The target is a bacterial DinB family protein: MTAQEHLVRLSDRNFQTLSQTVRAFPKDKLDWKPAPGSRSALDQLQEIATILEASGDMYKTYKLEFNPEDFGAWMERRQQYTDAEELLQMIEKVTASNNETIMGIPEEDLVKPFEMPWPGEFRVIDVLGYHPWNMAYHDAQINYIASMLETPGEE

The starting design is a 93-residue minibinder: MFRRILLDFSEDLIGFVDDDKMKEVLKEIFDDLQDVFDEYDDDDPDNDSKLPKEVKEIFKDAIKTGGLDEEQEKKIKKVYRKFMLEFARYFMQ

Backbone model:
């Protein structure tokens, strides 16, 4: 199994587990924040569904540029998506599109440097792995929020 | 969380600056940012989506009123971009 085939398998698995988490989540609590300054399940789903819109040409240049105006516009624009099933359909589409990108990158390019706007050493394969990582990260947080809703006196 | 972003930001920026006028302008910006973040630490989900605009206006106003020359203004704009990048990383995880 290639590294790219492995990332695709992880992406599909992590989408399935995220889907199960969201389907079990109480819909009337999707926008609930468990603490001041925390993020709701809705906010996290909105991020997963839309964050890769910022990719631009980054898989042609192996560089991601940061524009503060795009960040502000993205934060406002994503607020329109409030339905869990619609968000899951968007994330499914993003997962399929990212899988096509993973399989389309030349294998020799996976170890090439990828220039991020923040410090660190990044390779093309690290950036390709962001989406499956992001789904698992937020799946865990959304599960934890659900646990708080089941035991409200313990927060 | 916002307080951690602000703390990391302020330590980096103070280390950058030897210019007394720029220190004064940055201190005013930090005070305004802290006030906004203290007010936005509640359960209104719309507050988070508006924060990037609030931060932009704070920097824009400080540049407009701070009596800065072109080189100082360019440095404050670089600080703005770095702050917004650190802020954005919170919403990219």
């Amino acid at each position: 199994m290639t590294a790219q085939e492995h990332l695709v398998r992880l992406s599909d698995r992590n989408f399935q587990t995220l889907s199960q988490t969201v389907r079990a989540f109480p819909k009337d609590k999707l926008d609930w924040k468990p603490a001041p300054g925390s993020r709701s399940a809705l906010d996290q789903l909105q991020e997963i569904a839309t964050i890769l819109e910022a990719s631009g040409d980054m898989y042609k240049t192996y560089k991601l540029e940061f524009n503060p105006e795009d960040f502000g516009a993205w934060m406002e624009r994503r607020q329109q998506y409030t339905d869990a099933e619609e968000l899951l359909q968007m994330i499914e589409k993003v997962t399929a599109s990212n899988n096509e990108t993973i399989m389309g990158i030349p294998e020799e390019d996976l170890v090439k440097p990828f220039e991020m706007p923040w410090p660190g050493e990044f390779r093309v394969i690290d950036v390709l792995g962001y989406h499956p990582w992001n789904m698992a990260y937020h799946d865990a947080q959304i599960n934890y929020i659900a646990s708080m809703l089941e035991t409200p006196g313990e927060e | 969380m916002f307080r951690r972003i602000l703390l990391d930001f302020s330590e980096d920026l103070i280390g950058f600056v030897d210019d007394d006028k720029m220190k004064e302008v940055l201190k005013e910006i930090f005070d305004d940012l802290q006030d906004v973040f203290d007010e936005y630490d509640d359960d209104d989900p719309d507050n988070d989506s508006k924060l990037p605009k609030e931060v932009k206006e704070i920097f824009k106003d400080a540049i407009k009123t701070g009596g800065l020359d072109e080189e100082q203004e360019k440095k404050i704009k670089k600080v703005y971009r770095k702050f917004m990048l650190e802020f954005a990383r919170y919403f990219m995880q």

The site centres on a helical stretch of the target carrying Pro68, Glu69, Phe71, Trp74 and Met75. Target loops add hydrophobic surface at Phe66, Pro117 and Trp118, and a more polar edge from Lys33 to Arg39. The binder meets it mainly with its third and fourth helices. All structures and effects on binding described here are computed, not measured. Each round mutates the parent, meaning the best binder so far.

Is the variant with Ser49 to Leu, Lys56 to Tyr and Met92 to Tyr predicted to bind the target more strongly?

No, it is predicted to bind far more weakly. In the parent, Ser49 touches target Gln79, Lys56 forms a salt bridge with target Glu69, and Met92 lies against target Ile51 and Trp118. The bulkier replacements may fit poorly, but the variant has no reliable placement to inspect.

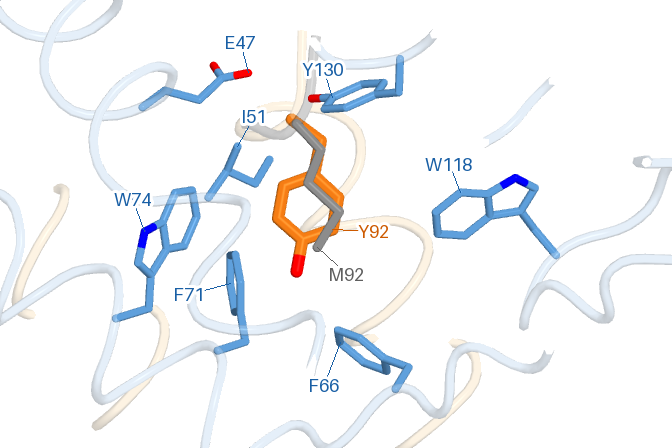
Met92 to Tyr, with the old side chain in gray, the new in orange, and target residues including Ile51 and Trp118 in blue. Each close-up shows one of several predicted models, with close polar atoms joined by dashes; the discussion ignores those that don't recur across predictions.

Does predicted binding survive Tyr80 to Gln and Met92 to Leu intact?

No, it weakens greatly. The parent's Tyr80 rests on target Pro68, while its flexible Met92 reaches target Ile51 and Trp118. The variant finds no convincing position, so contacts cannot tell us which mutation matters.

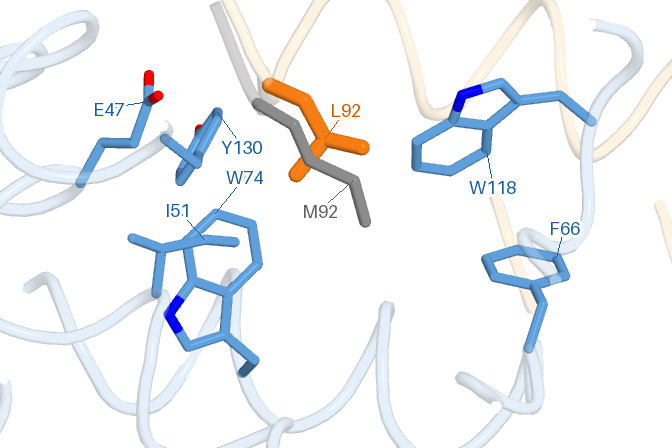
Met92 to Leu near target Ile51, Trp118 and Tyr130.

What would you expect Pro52 to His, Arg81 to Asp and Met92 to Asn to do to binding, if anything?

The prediction is a large weakening. In the parent, Pro52 sits against target Phe71, Gly72 and Met75, and Arg81 hydrogen-bonds to the backbone of target Phe66. Polar replacements at 52 and 92 may suit their hydrophobic surroundings badly, though no dependable structure supports this.

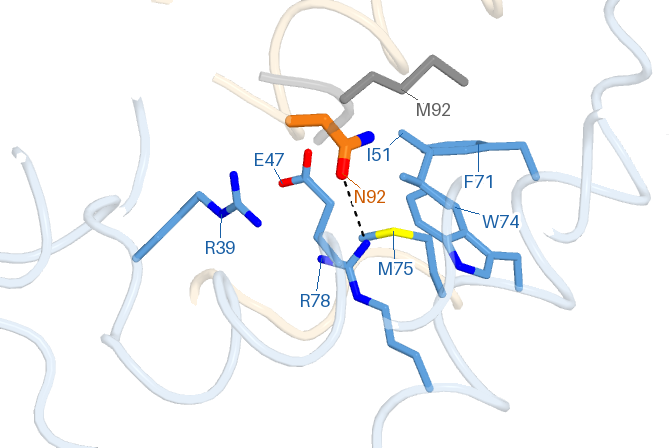
Met92 to Asn among target Glu47, Phe71 and Trp74.

Would the variant with Lys56 to Phe and Tyr80 to Phe be preferred over the parent for engaging the target?

No, the parent is predicted to bind far better. Phe56 can offer target Glu69 neither charge nor a side-chain hydrogen bond, while Phe80 lacks the old hydroxyl. Lost polarity at 56 is a plausible cause, but the variant's placement is uncertain.

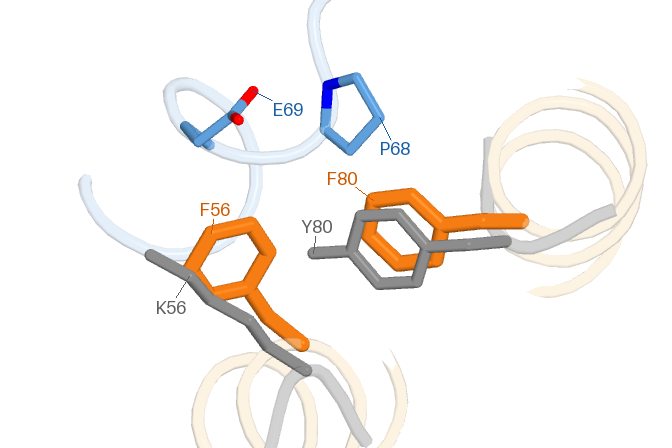
Lys56 to Phe and Tyr80 to Phe beside target Pro68 and Glu69.

Would swapping the parent for the variant with Asp43 to Asn, Leu85 to Phe and Met92 to His improve our hit?

No, it is a predicted setback. Binder position 43 makes no lasting contact either way, and Phe85 keeps leucine's partners. However, the binder shifts: residue 92 leaves target Ile51 and Trp118 for Glu47, Phe71, Trp74, Met75 and Arg78. The salt bridge from Asp48 to target Lys33 and the hydrogen bond from Arg81 to target Phe66 disappear, perhaps outweighing the new contacts.

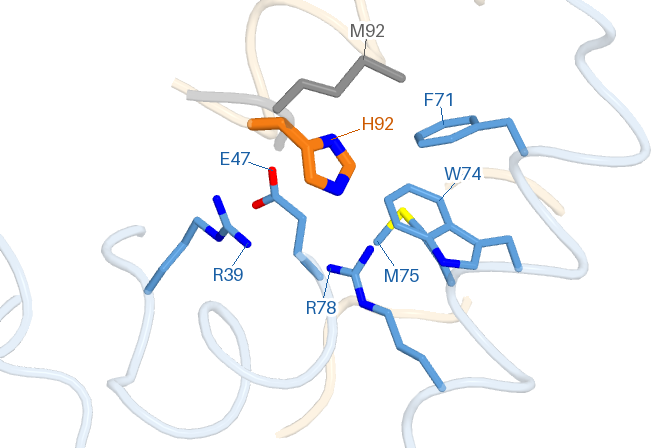
Met92 to His near target Trp74 and Arg78, with the old binder overlaid on the new pose.

Should Asp42 to Gln, Ser49 to Asn and Lys56 to Val together be considered a predicted gain in binding?

No, they bring a large predicted loss. Valine cannot reproduce lysine's salt bridge to target Glu69, again suggesting that 56 needs a polar group. With no trustworthy complex, the changes near target Lys33 and Gln79 remain suspects too.

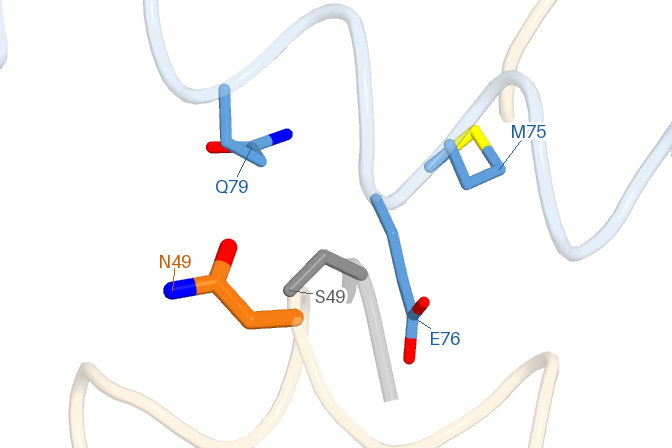
Ser49 to Asn beside target Met75, Glu76 and Gln79.

Is the variant with Pro52 to Val and Lys56 to Asn predicted to bind more strongly?

Yes, its modelled binding is stronger, and it becomes the parent. Val52 keeps hydrophobic contact with target Phe71 and Met75. Asn56 trades the salt bridge for a hydrogen bond to the backbone of target Pro68, so a charge at 56 is dispensable. Elsewhere, binder Asp46 gains a hydrogen bond to target Gln79, while binder Arg81 loses its bond to target Phe66. Neither mutation can be credited alone.

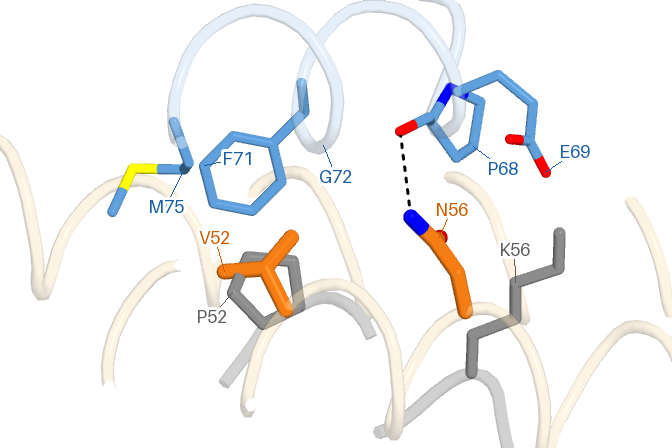
Pro52 to Val and Lys56 to Asn against target Pro68, Glu69, Phe71 and Met75.

Does computed binding survive Asp42 to Ser, Lys60 to Arg and Phe91 to His intact?

No, it drops sharply. Ser42 preserves the hydrogen bonds to target Lys33 and Gly37, and Arg60 preserves a salt bridge to target Glu69. His91 still touches target Phe71 but loses Met75 and the backbone hydrogen bonds to Arg39 and Arg78. Its smaller, more polar ring is the likeliest cause.

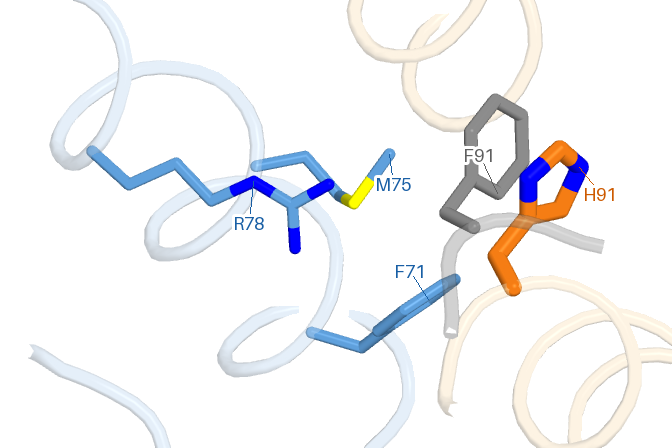
Phe91 to His near target Phe71, Met75 and Arg78.

What would you expect Asp46 to Glu, Tyr80 to His and Ala88 to Trp to do to binding?

They should weaken it, according to the prediction. Glu46 only grazes target Gln79, where aspartate made a hydrogen bond, and His80 stays on target Pro68. Trp88 reaches beyond target Phe71 to Ile51, Trp74 and Trp118, yet binder Val52 loses target Met75. The large ring may disturb the surrounding fit even as it adds contacts.

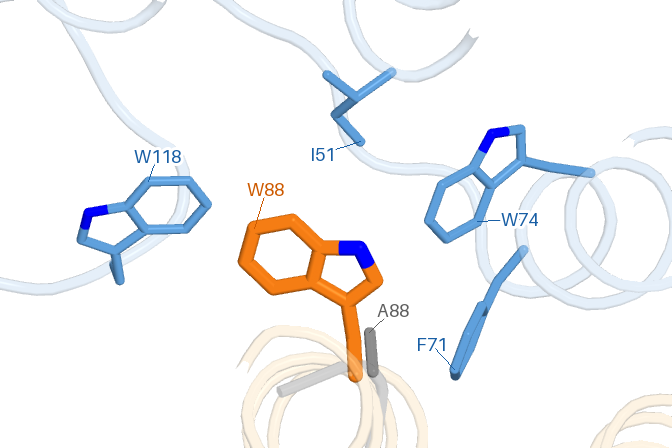
Ala88 to Trp among target Ile51, Phe71, Trp74 and Trp118.

Would the variant with Asp48 to Asn, Lys60 to Arg and Phe91 to His be preferred over the parent?

No, the parent is expected to bind far better. Asn48 removes a negative charge near target Asp43, which ought to ease repulsion, but the variant cannot be placed reliably. Suspicion again falls on histidine facing target Phe71 and Met75, although Arg60 accompanies it both times.

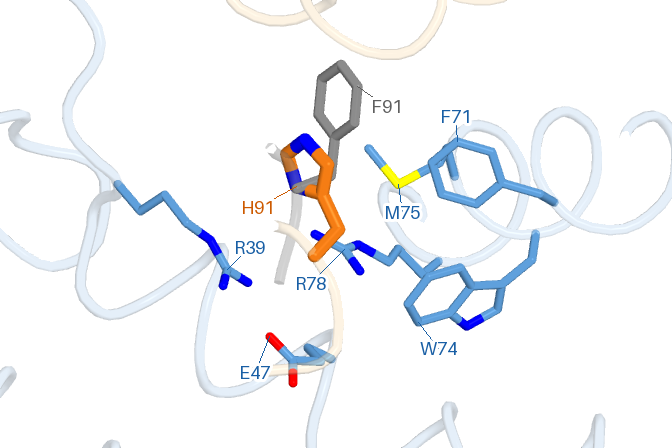
Phe91 to His with target Arg39, Phe71, Trp74 and Met75.

Would adopting Lys60 to Arg, Arg81 to Gln and Met92 to Leu improve our hit?

Yes, this is a predicted improvement, and all three carry forward. Arg60 keeps the salt bridge to target Glu69, and the amide of Gln81 restores a hydrogen bond to the backbone of target Phe66. Leu92 retains methionine's contacts with target Arg39, Glu47 and Trp74, dropping Ile51.

Leu92 fares badly alongside Gln80 in the starting design, where residue 92 has largely different neighbours, so context probably matters. Arg60's presence here also strengthens the case against His91.

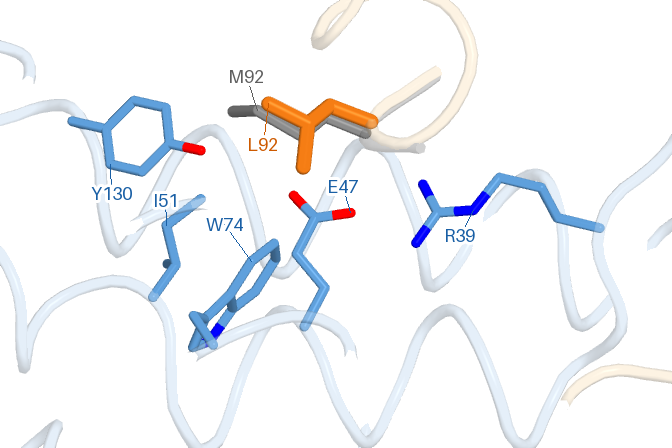
Met92 to Leu near target Arg39, Glu47, Ile51 and Trp74.

Should Gln81 to Thr with Leu85 to Ile be considered a predicted gain-of-binding variant?

No, it is predicted to lose binding. Ile85 touches target Phe66, Pro117 and Trp118 just as leucine does. Thr81 merely brushes target Phe66 and Pro68, and is probably too short to make glutamine's hydrogen bond.

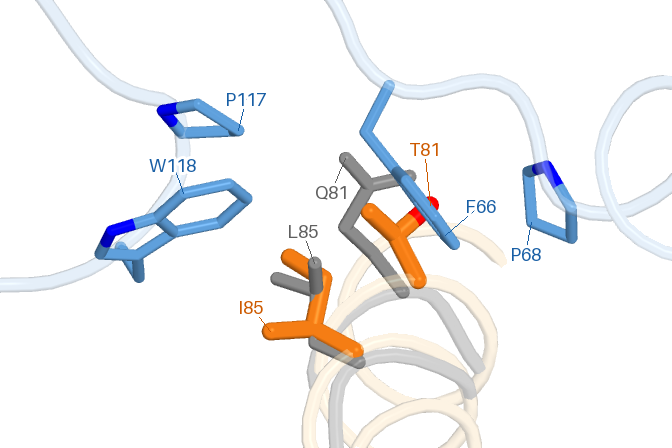
Gln81 to Thr and Leu85 to Ile beside target Phe66, Pro68, Pro117 and Trp118.

Is the variant with Tyr80 to Gln, Ala88 to Met and Arg89 to Phe predicted to bind more strongly?

No, its computed binding is weaker. Gln80 remains on target Pro68, and Phe89 reaches target Trp118 where arginine had no stable partner. Met88 touches only target Phe71, as alanine did, so it may add bulk without benefit.

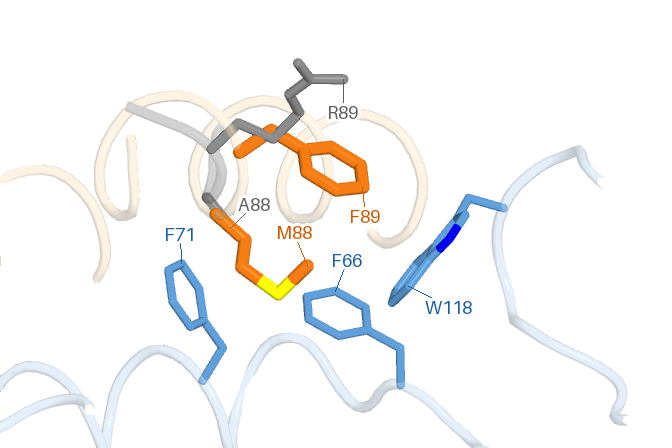
Ala88 to Met and Arg89 to Phe near target Phe66, Phe71 and Trp118.

Does modelled binding survive just Tyr80 to Gln and Ala88 to Met intact?

No, it weakens, so the loss does not require Phe89. Both mutated residues keep their target partners, Pro68 and Phe71, and the contacts leave the result unexplained. Together with the tryptophan variant, it suggests limited room at 88.

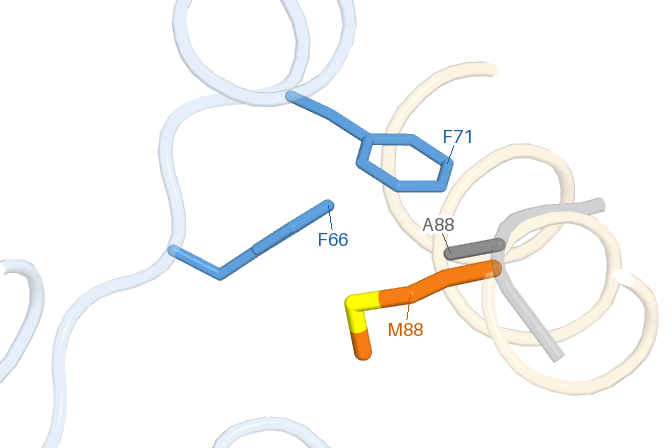
Ala88 to Met beside target Phe66 and Phe71.

What would you expect Tyr80 to Gln, Phe87 to Val and Arg89 to Phe to do to binding?

They are predicted to strengthen it, and this variant becomes the parent. Gln80 stays on target Pro68, while binder position 87 has no persistent contact before or after. Phe89 adds aromatic packing against target Trp118, and binder Met84 gains target Phe71 as binder Phe91 loses it. The credit cannot be divided, but Gln80 and Phe89 are evidently acceptable, making Met88 the likelier problem in the previous two rounds.

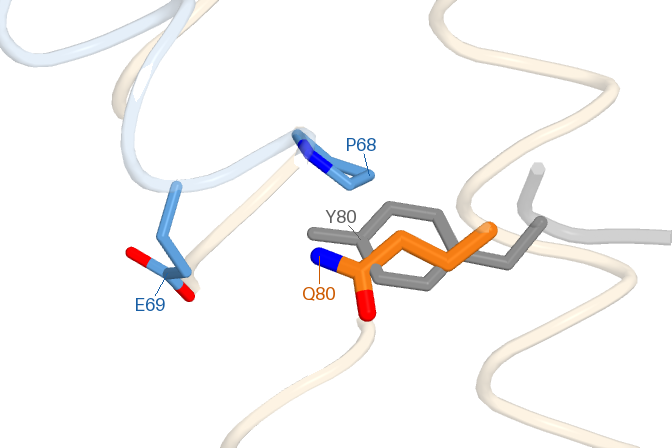
Tyr80 to Gln beside target Pro68 and Glu69.

Would the variant with Asp42 to Tyr, Leu85 to Pro and Phe91 to Tyr be preferred for engaging the target?

No, the parent's predicted binding is far better. Tyr42 loses the backbone hydrogen bond to target Lys33. Pro85 gives up target Pro117 and Trp118, and may distort its helix because proline lacks a backbone amide hydrogen. Tyr91 no longer holds target Arg39 or Met75. Any of these could contribute.

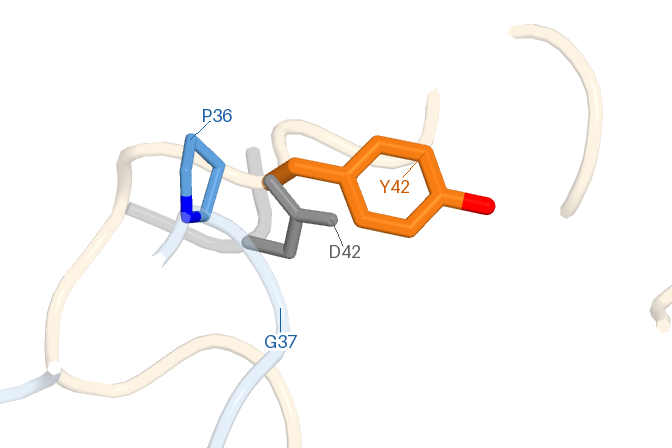
Asp42 to Tyr beside target Pro36 and Gly37.

Would swapping the parent for the variant with Asp42 to Asn, Ser49 to Ala and Phe89 to Lys improve our hit?

No, it is predicted to be a lateral change, and the parent stays. Asn42 releases the target loop around Gly37, and Lys89 releases target Trp118. Meanwhile Ala49 adds contact with target Glu76, and binder Asp46 forms a salt bridge with target Lys33. These gains may offset the losses, or the lost contacts may matter little.

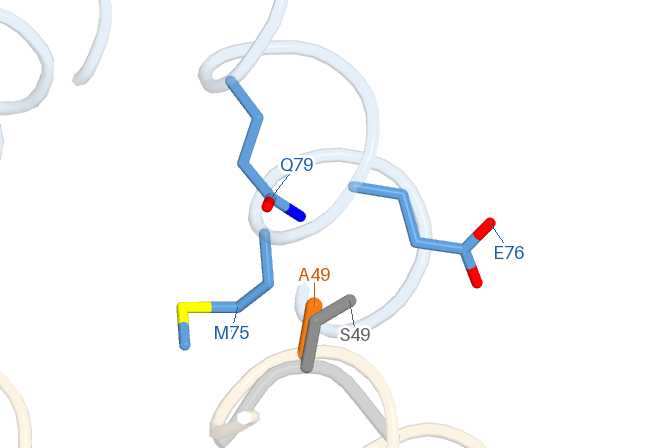
Ser49 to Ala near target Met75, Glu76 and Gln79.

Should Ser49 to Ala with Leu85 to Ile count as a predicted gain in binding?

No, the computed effect is about neutral, and neither is kept. Ala49 touches target Glu76 as well as Met75, and Ile85 preserves leucine's hydrophobic contacts. This tolerance points to Thr81 as the cause of the earlier loss with Ile85.

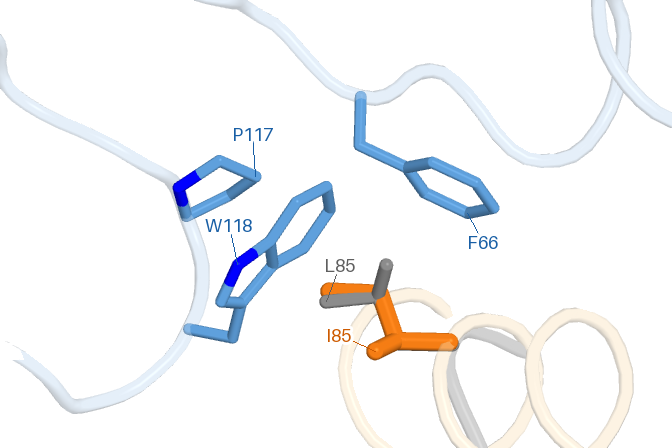
Leu85 to Ile against target Phe66, Pro117 and Trp118.

The best design overall carries Pro52 to Val, Lys56 to Asn, Lys60 to Arg, Tyr80 to Gln, Arg81 to Gln, Phe87 to Val, Arg89 to Phe and Met92 to Leu. It is predicted to bind far better than the starting design, with a confidently modelled interface.

Its sequence is: MFRRILLDFSEDLIGFVDDDKMKEVLKEIFDDLQDVFDEYDDDDPDNDSKLVKEVNEIFRDAIKTGGLDEEQEKKIKKVQQKFMLEVAFYFLQ

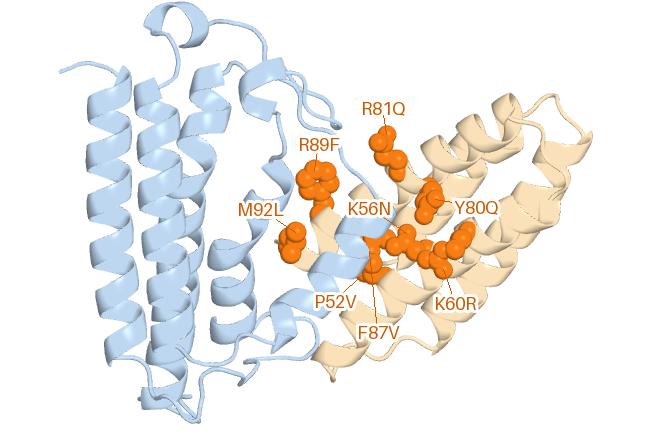
The whole final complex, with the target in pale blue, the binder in pale orange, and side chains that differ from the start as orange spheres.

Against this target, the predictions favor a hydrophobic binder face made of Val52, Met84, Leu or Ile at 85, Ala88 and Phe91, covering target Phe66, Phe71, Met75, Pro117 and Trp118. Binder Leu92 extends it to target Trp74 in this setting, while Phe89 against target Trp118 appears replaceable. Around that face, they favor polar side chains with suitable reach: Asn56 and Gln81 for the target backbone at Pro68 and Phe66, and a positive charge at 60 for target Glu69. The backbone of binder residues 91 to 93 holds target Arg39.

The predictions disfavor variants with bulk at 88, proline at 85, threonine at 81, aromatic or nonpolar residues at 56, His or Tyr at 91, and Tyr, Asn or His at 92. Because every mutation is tested alongside others, these preferences remain inferences about combinations.